# Nanobody variants against ribonuclease VapC

Target, ribonuclease VapC from Verrucomicrobiota: MILDTCALLWLPSGDPRLTPQARERLAAERTVSFCAISAFEIALKVRDRKLELPLPPARWVRAMVDHYGLTEIPLDAELCAAAAALPPYHRDPADRFIIAAAQRLRLPVVTVDQRFAAYGVELVH

Starting nanobody: QVQLQESGGGLVQAGGSLRLSCAASGSKQVFAFMGWYRQAPGKQREFVAISFGSRTYYAGSVKGRFTISRDNAKNTVYLQMNSLEPEDTAVYYCNVWRGDKVYWGQGTQVTVSA

Predicted complex (target, then binder):
């Protein structure tokens, strides 16, 4: 199961936009992952003052990995090329990396963004 | 509204100890991240320690001397500061994080004399 950027942020805060059903399914999973592009997106939001974190972005992500036992999905050249080649149903570059990772690994995505479904990705919300 | 009340600061001789406390009010939820930063005169605010669930993280400069702990029933975070040195002199701020914003206390002064 792959967290999108919003789900990653909602996980420690108790935000109800990550529903009790989604939290229950996450707790039952052996492996919960996030795409490395989410760290970039978070760092940009902090730089642009659209998000405040209690730690610098890289350290915050490390704390999340350590606490929840998350698996980081790295960006490699093949994943980047696949993200670029996706049909233009969803144009957000960061979300395209997450979609491409979910397709490659055949994993559902924890997201409230229904546009992910257009790529044949199972949604958890 | 989340409000933070720090206490426990003061003047201490080098080698001494202080225990800081910070009580969070205005919310019944337990905060996942509670922590401490400090700001010395003429310097940027710097990370000291943070508590996240059962895990604790420290700045290298305080590791082994400072201990962060929390009491979730009181919504309170503590900083036990041992082996204090003059370079630990700063205003100490507690914080909590609530998904998109960090809430800061007003700070408590710690002064370590040689």

Numbering is sequential along each chain. Every structure and outcome here is a computed prediction, untested at the bench.

The site joins two stretches of the target, L9 to R17 and L51 to Y68, each part helix and part loop. Binder F33 in CDR1 and W97 in CDR3 both rest against target P12, P54 and W60. In CDR2, F52 covers target P12, A63, M64, H67 and Y68, while I50 meets target P54 and L55. Framework Y37 hydrogen-bonds to the backbone of target P54.

## The three binding loops

If the starting binder takes F to D at position 31 and G to N at position 99, it is predicted to bind less strongly. Position 31 has no stable contact with either side chain. Position 99 only grazes the target, at S13 and L51 before and S13 and D15 after, and binder D100 gains contact with target L51. These contacts do not explain the loss. The starting design stays.

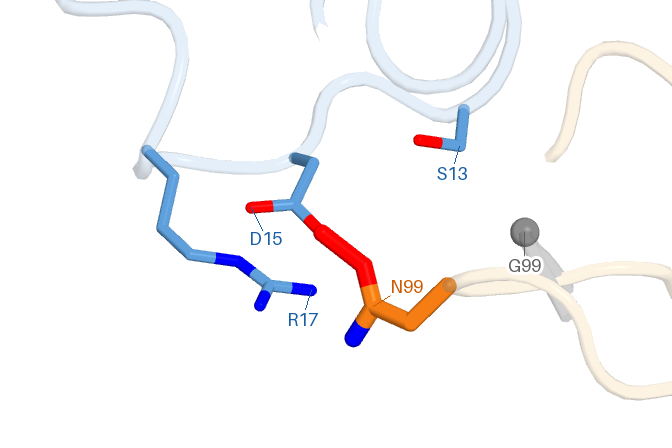
G to N at position 99 near target S13, D15 and R17, with the old side chain gray, the new one orange and target residues blue. The close-ups each come from a single predicted structure, whose polar contacts are dashed; the discussion ignores those that don't recur across predictions.

My read on F to Y at position 52, G to K at 53, Y to F at 57 and G to S at 99 is a large loss in predicted affinity. The variant has no reliable placement on the target. A hydroxyl at 52 or a long charged chain at 53 may crowd the area around target H67, but no single mutation can be blamed. None is kept.

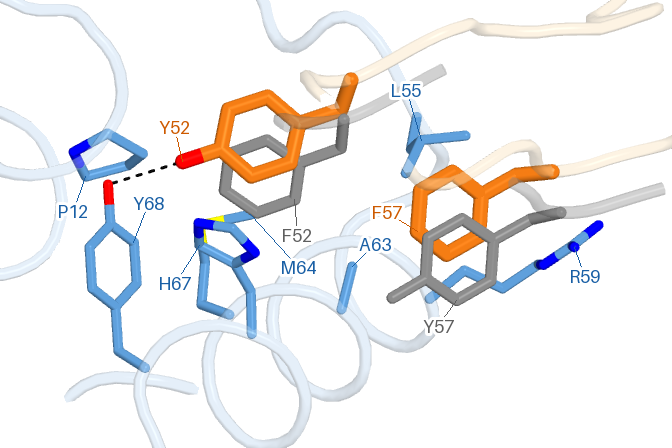
F to Y at position 52 and Y to F at 57, near target P12, A63, M64, H67 and Y68.

Together, F to D at position 31, G to N at 99, D to L at 100 and V to N at 102 produce tighter modelled binding. D100 had a backbone hydrogen bond with target E52; L100 instead lies against target L9 and W10, a nonpolar patch that plausibly suits leucine. N102 keeps the backbone bond to target E52 and trades valine's packing for a hydrogen bond to the backbone of target L53. N99 bonds backbone to backbone with target S13, and D31 remains free. The mutations at 31 and 99 fared worse by themselves, which points to the pair at 100 and 102. All four enter the best design so far.

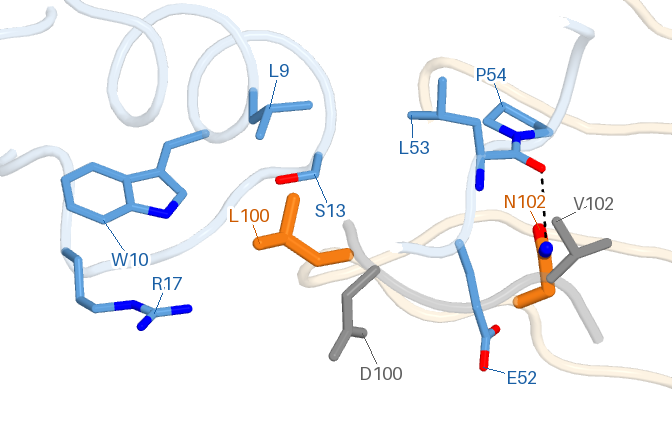
D to L at position 100 and V to N at 102, near target L9, W10, E52 and L53.

With N to Y at position 99, binding holds about steady, per the model. The backbone bond to target S13 persists, and the ring adds contact with target G14, D15 and P16 to no evident benefit. N99 stays.

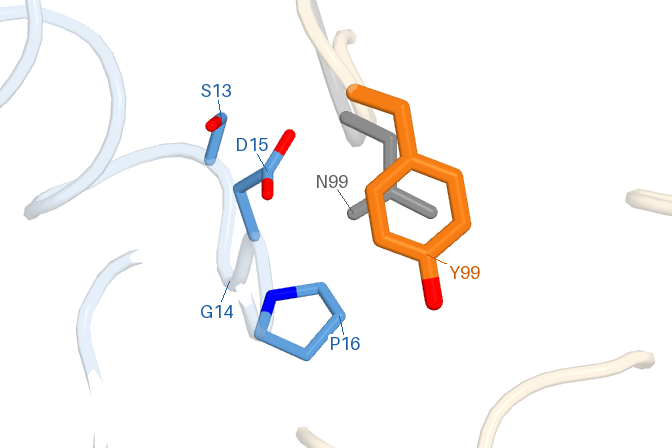
N to Y at position 99 beside target S13, G14, D15 and P16.

## The central patch and the CDR3 edge

As I see it, A to L at position 32 with F to E at 33 is a large predicted loss. A32 touched target P12, and F33 lay against target P12, P54 and W60; now no dependable complex emerges. Placing a carboxylate among those rings is a likely cost, though the bulkier leucine may contribute. Both are dropped.

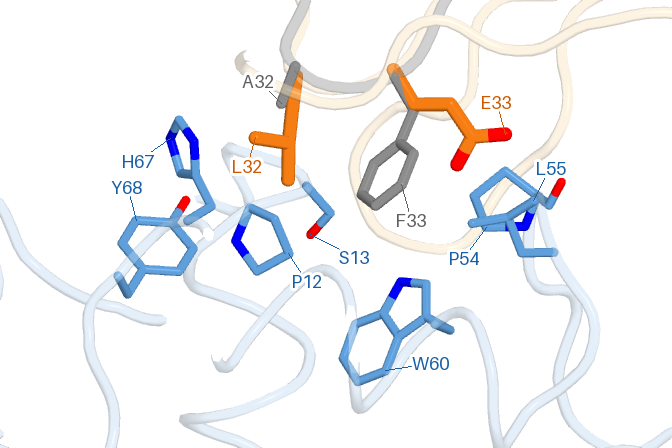
F to E at position 33 and A to L at 32, laid onto the earlier design's pose near target P12, P54 and W60.

For L to T at position 100, computed binding stays about level with the best design so far. Threonine keeps contact with target L9, loses W10 and makes a backbone hydrogen bond to target S13, while binder W97 gains target L9. The exchanges may offset each other. L100 stays.

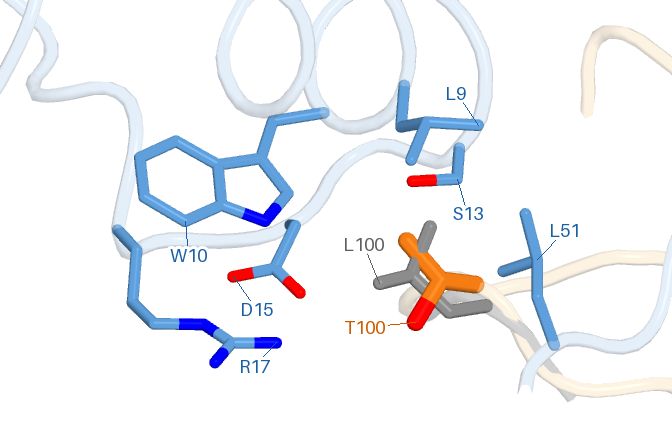
L to T at position 100 near target L9, W10 and S13.

If the binder takes F to Q at position 33, F to K at 52, G to H at 53 and N to G at 102, it is expected to bind far less strongly. Its position on the target becomes uncertain. The two phenylalanines covered much of the nonpolar surface, including target P12, W60 and M64, so their polar replacements are plausible culprits, although nothing is isolated. The variant is set aside.

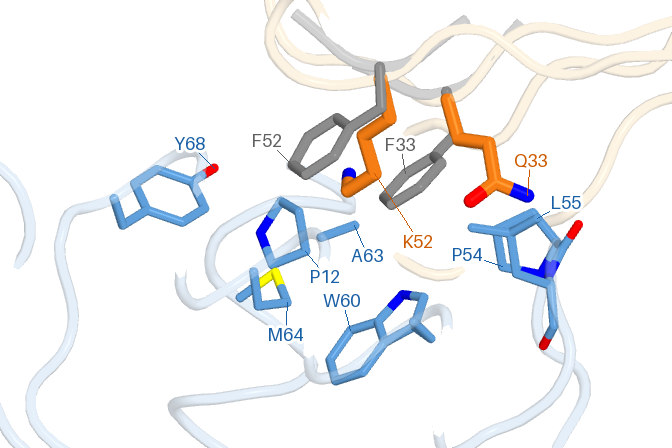
F to K at position 52 and F to Q at 33, laid onto the earlier design's pose near target P12, P54, W60 and M64.

My read on K to H at position 101 is no real difference in predicted affinity. Either residue only brushes target E52, leaving little to gain or lose. K101 stays.

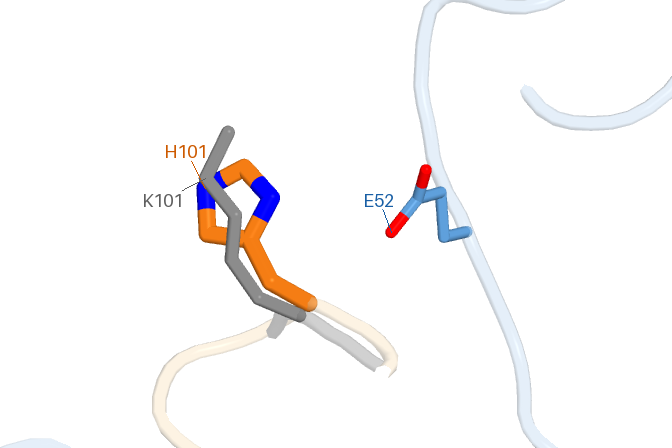
K to H at position 101 beside target E52.

Combining K to D at position 28, F to L at 52, N to G at 99 and N to D at 102 produces far weaker modelled binding. No trustworthy arrangement remains to inspect. Beforehand, K28 was free, F52 sat against the target helix around M64, and N99 and N102 made hydrogen bonds to the target loops. Aspartate at 102 might repel target E52, but the cause is unresolved. None carries forward.

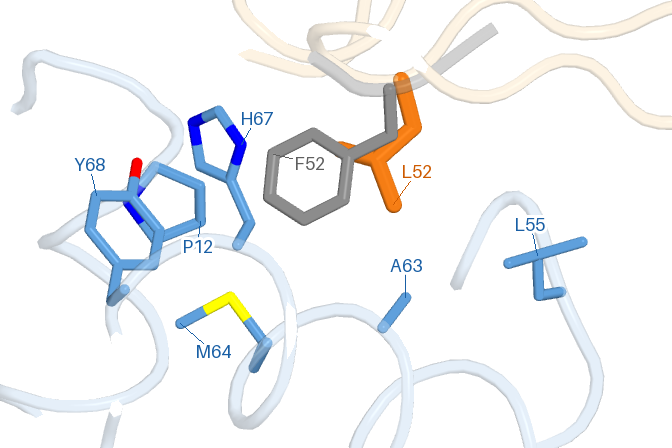
F to L at position 52 near target P12, A63, M64, H67 and Y68.

## The target's D66 helix and S13 loop

With R to K at position 55, binding is about unchanged, per the model. Arginine formed a salt bridge with target D66, which lysine hardly reaches. That bridge seems to add little, perhaps because water competes for the charges. R55 stays.

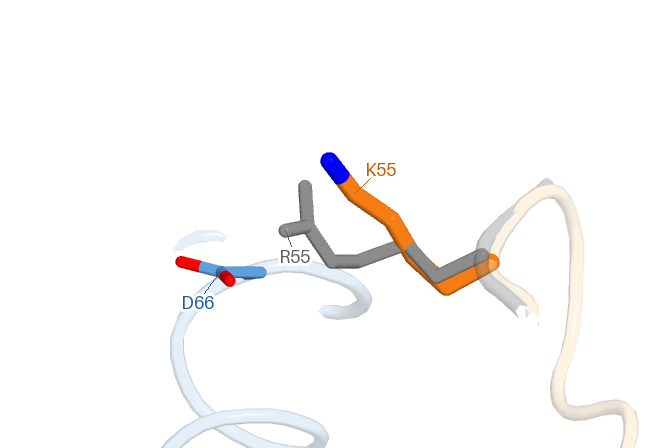
R to K at position 55 beside target D66.

As I see it, R to L at position 98 is a predicted gain. Arginine skimmed target S13, whereas leucine settles against it. Binder D31, previously free, now bonds backbone to backbone with target S13 and hydrogen-bonds to target H67 and Y68. In exchange, binder W97 loses packing with target P12 and S13, and N99 loses its bond to S13. The benefit may come as much from this rearrangement as from leucine's own contact. L98 joins the best design so far.

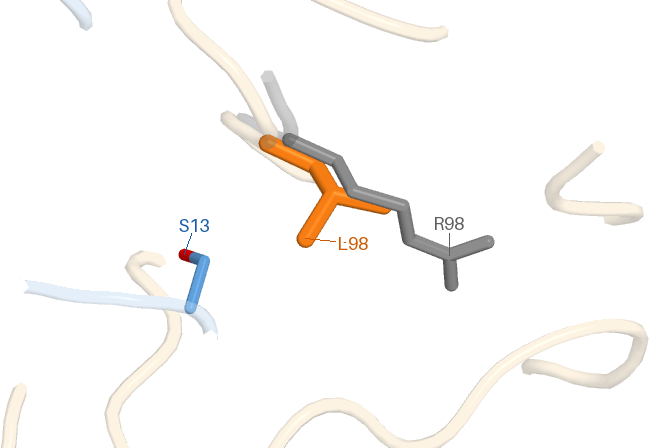
R to L at position 98 beside target S13.

For F to D at position 52, computed binding deteriorates sharply. The ring spanned target P12, A63, M64, H67 and Y68, and with aspartate there is no convincing bound structure. This single mutation suggests that the largely nonpolar patch tolerates a short, charged side chain poorly. F52 stays.

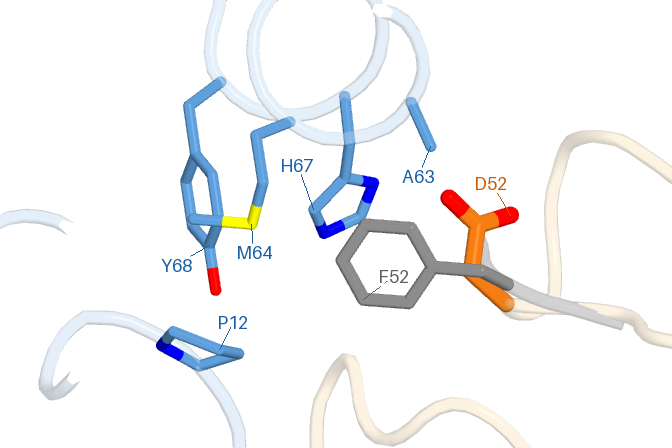
F to D at position 52, laid onto the earlier design's pose near target P12, A63, M64, H67 and Y68.

If the binder takes F to R at position 33 and I to E at 50, it is predicted to bind far less strongly. F33 lay against target P54, L55, W60, A63 and M64, with I50 sharing P54 and L55. The variant finds no settled position, probably because burying charges on this surface strips their water with little compensation. Their separate effects are unknown, and neither is kept.

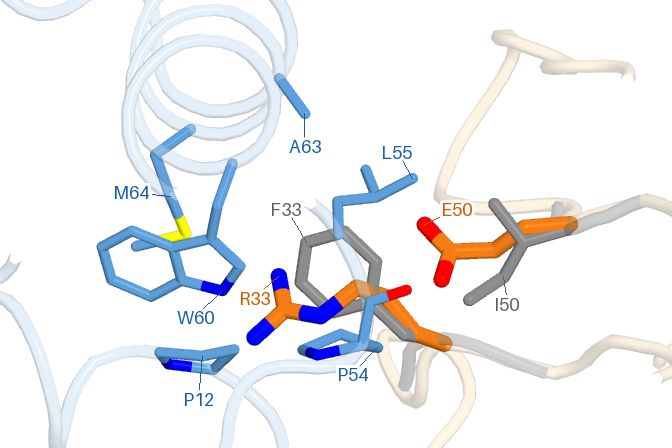
F to R at position 33 and I to E at 50, laid onto the earlier design's pose near target P54, L55 and W60.

My read on R to W at position 55 is little change in expected affinity. Arginine touched target D66; tryptophan hydrogen-bonds to it and also reaches target L55 and A63. Meanwhile binder Y57 shifts from target A63 to R59, and D31 loses its bonds to target H67 and Y68. Gains and losses appear to cancel, and R55 stays.

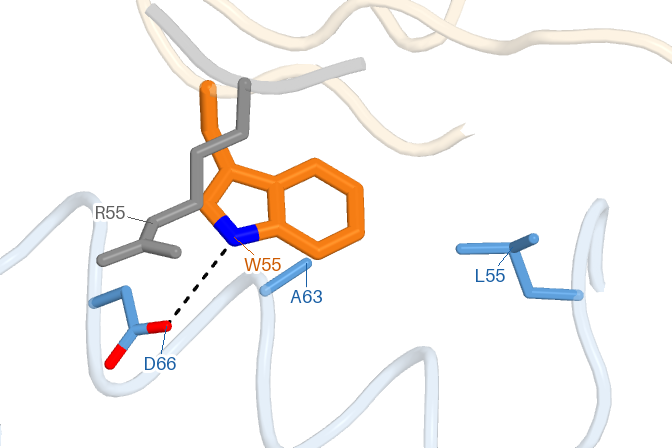
R to W at position 55 near target L55, A63 and D66.

## Both flanks of the site

Together, K to D at position 28, D to F at 31, L to I at 100 and N to L at 102 produce weaker modelled binding. Position 28 remains free. I100 keeps target L9 and exchanges L51 for W10, and L102 presses against target E52, L53 and P54, which asparagine only grazed. F31, however, loses all of aspartate's bonds to target S13, H67 and Y68, and binder L98 lets go of S13. Those losses may outweigh the added packing. The variant is dropped.

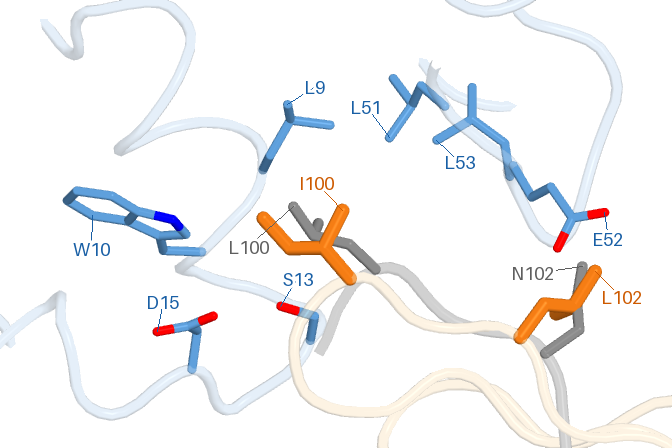
L to I at position 100 and N to L at 102, near target L9, W10, L51, E52 and L53.

With A to N at position 32 and F to L at 52, binding rises, per the model. N32 rests against target S13, which alanine scarcely reached, and binder L100 regains target W10. L52 retains only target H67 from phenylalanine's broad footprint, so the contacts explain the gain only partly. Leucine at 52 also appeared in a much poorer variant, which suggests that its surroundings or the accompanying mutations matter. Both mutations are kept.

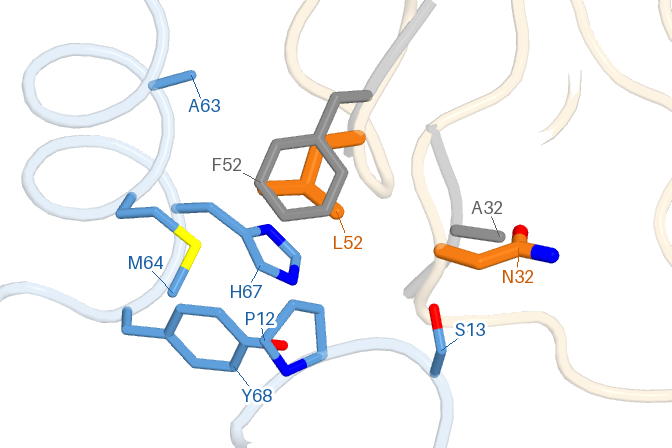
F to L at position 52 and A to N at 32, near target P12, S13, M64, H67 and Y68.

## The whole interface

That last variant is the best overall, with far better predicted binding than the start. It carries D31, N32, L52, L98, N99, L100 and N102.

Final nanobody: QVQLQESGGGLVQAGGSLRLSCAASGSKQVDNFMGWYRQAPGKQREFVAISLGSRTYYAGSVKGRFTISRDNAKNTVYLQMNSLEPEDTAVYYCNVWLNLKNYWGQGTQVTVSA

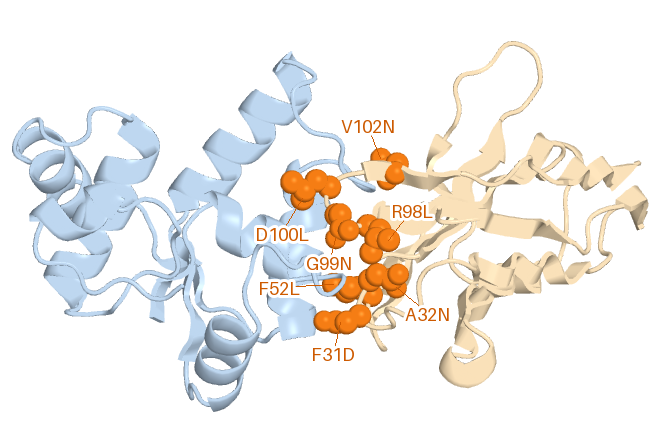
The final complex, with the target pale blue, the binder pale orange and side chains that differ from the start as orange spheres.

The predictions favor a nonpolar core, with binder F33, I50 and W97 over the target surface around P54, L55 and W60. W97 was never varied, and 33 and 50 changed only in combinations, so their individual roles are inferred. Position 52 suits phenylalanine or, in the final setting alongside N32, leucine.

Around the core, they favor leucine at 98 against target S13, aspartate at 31 where it can reach target H67 and Y68, and an uncharged residue such as leucine or threonine at 100 beside target L9. Asparagine at 102 offers a hydrogen bond to the target backbone. Positions 55, 99 and 101 accept the single substitutions tried, and extra contacts at 55 and 99 bring no clear predicted gain. The main thing to avoid is charge at 33, 50 or 52: every variant that puts one there fares far worse.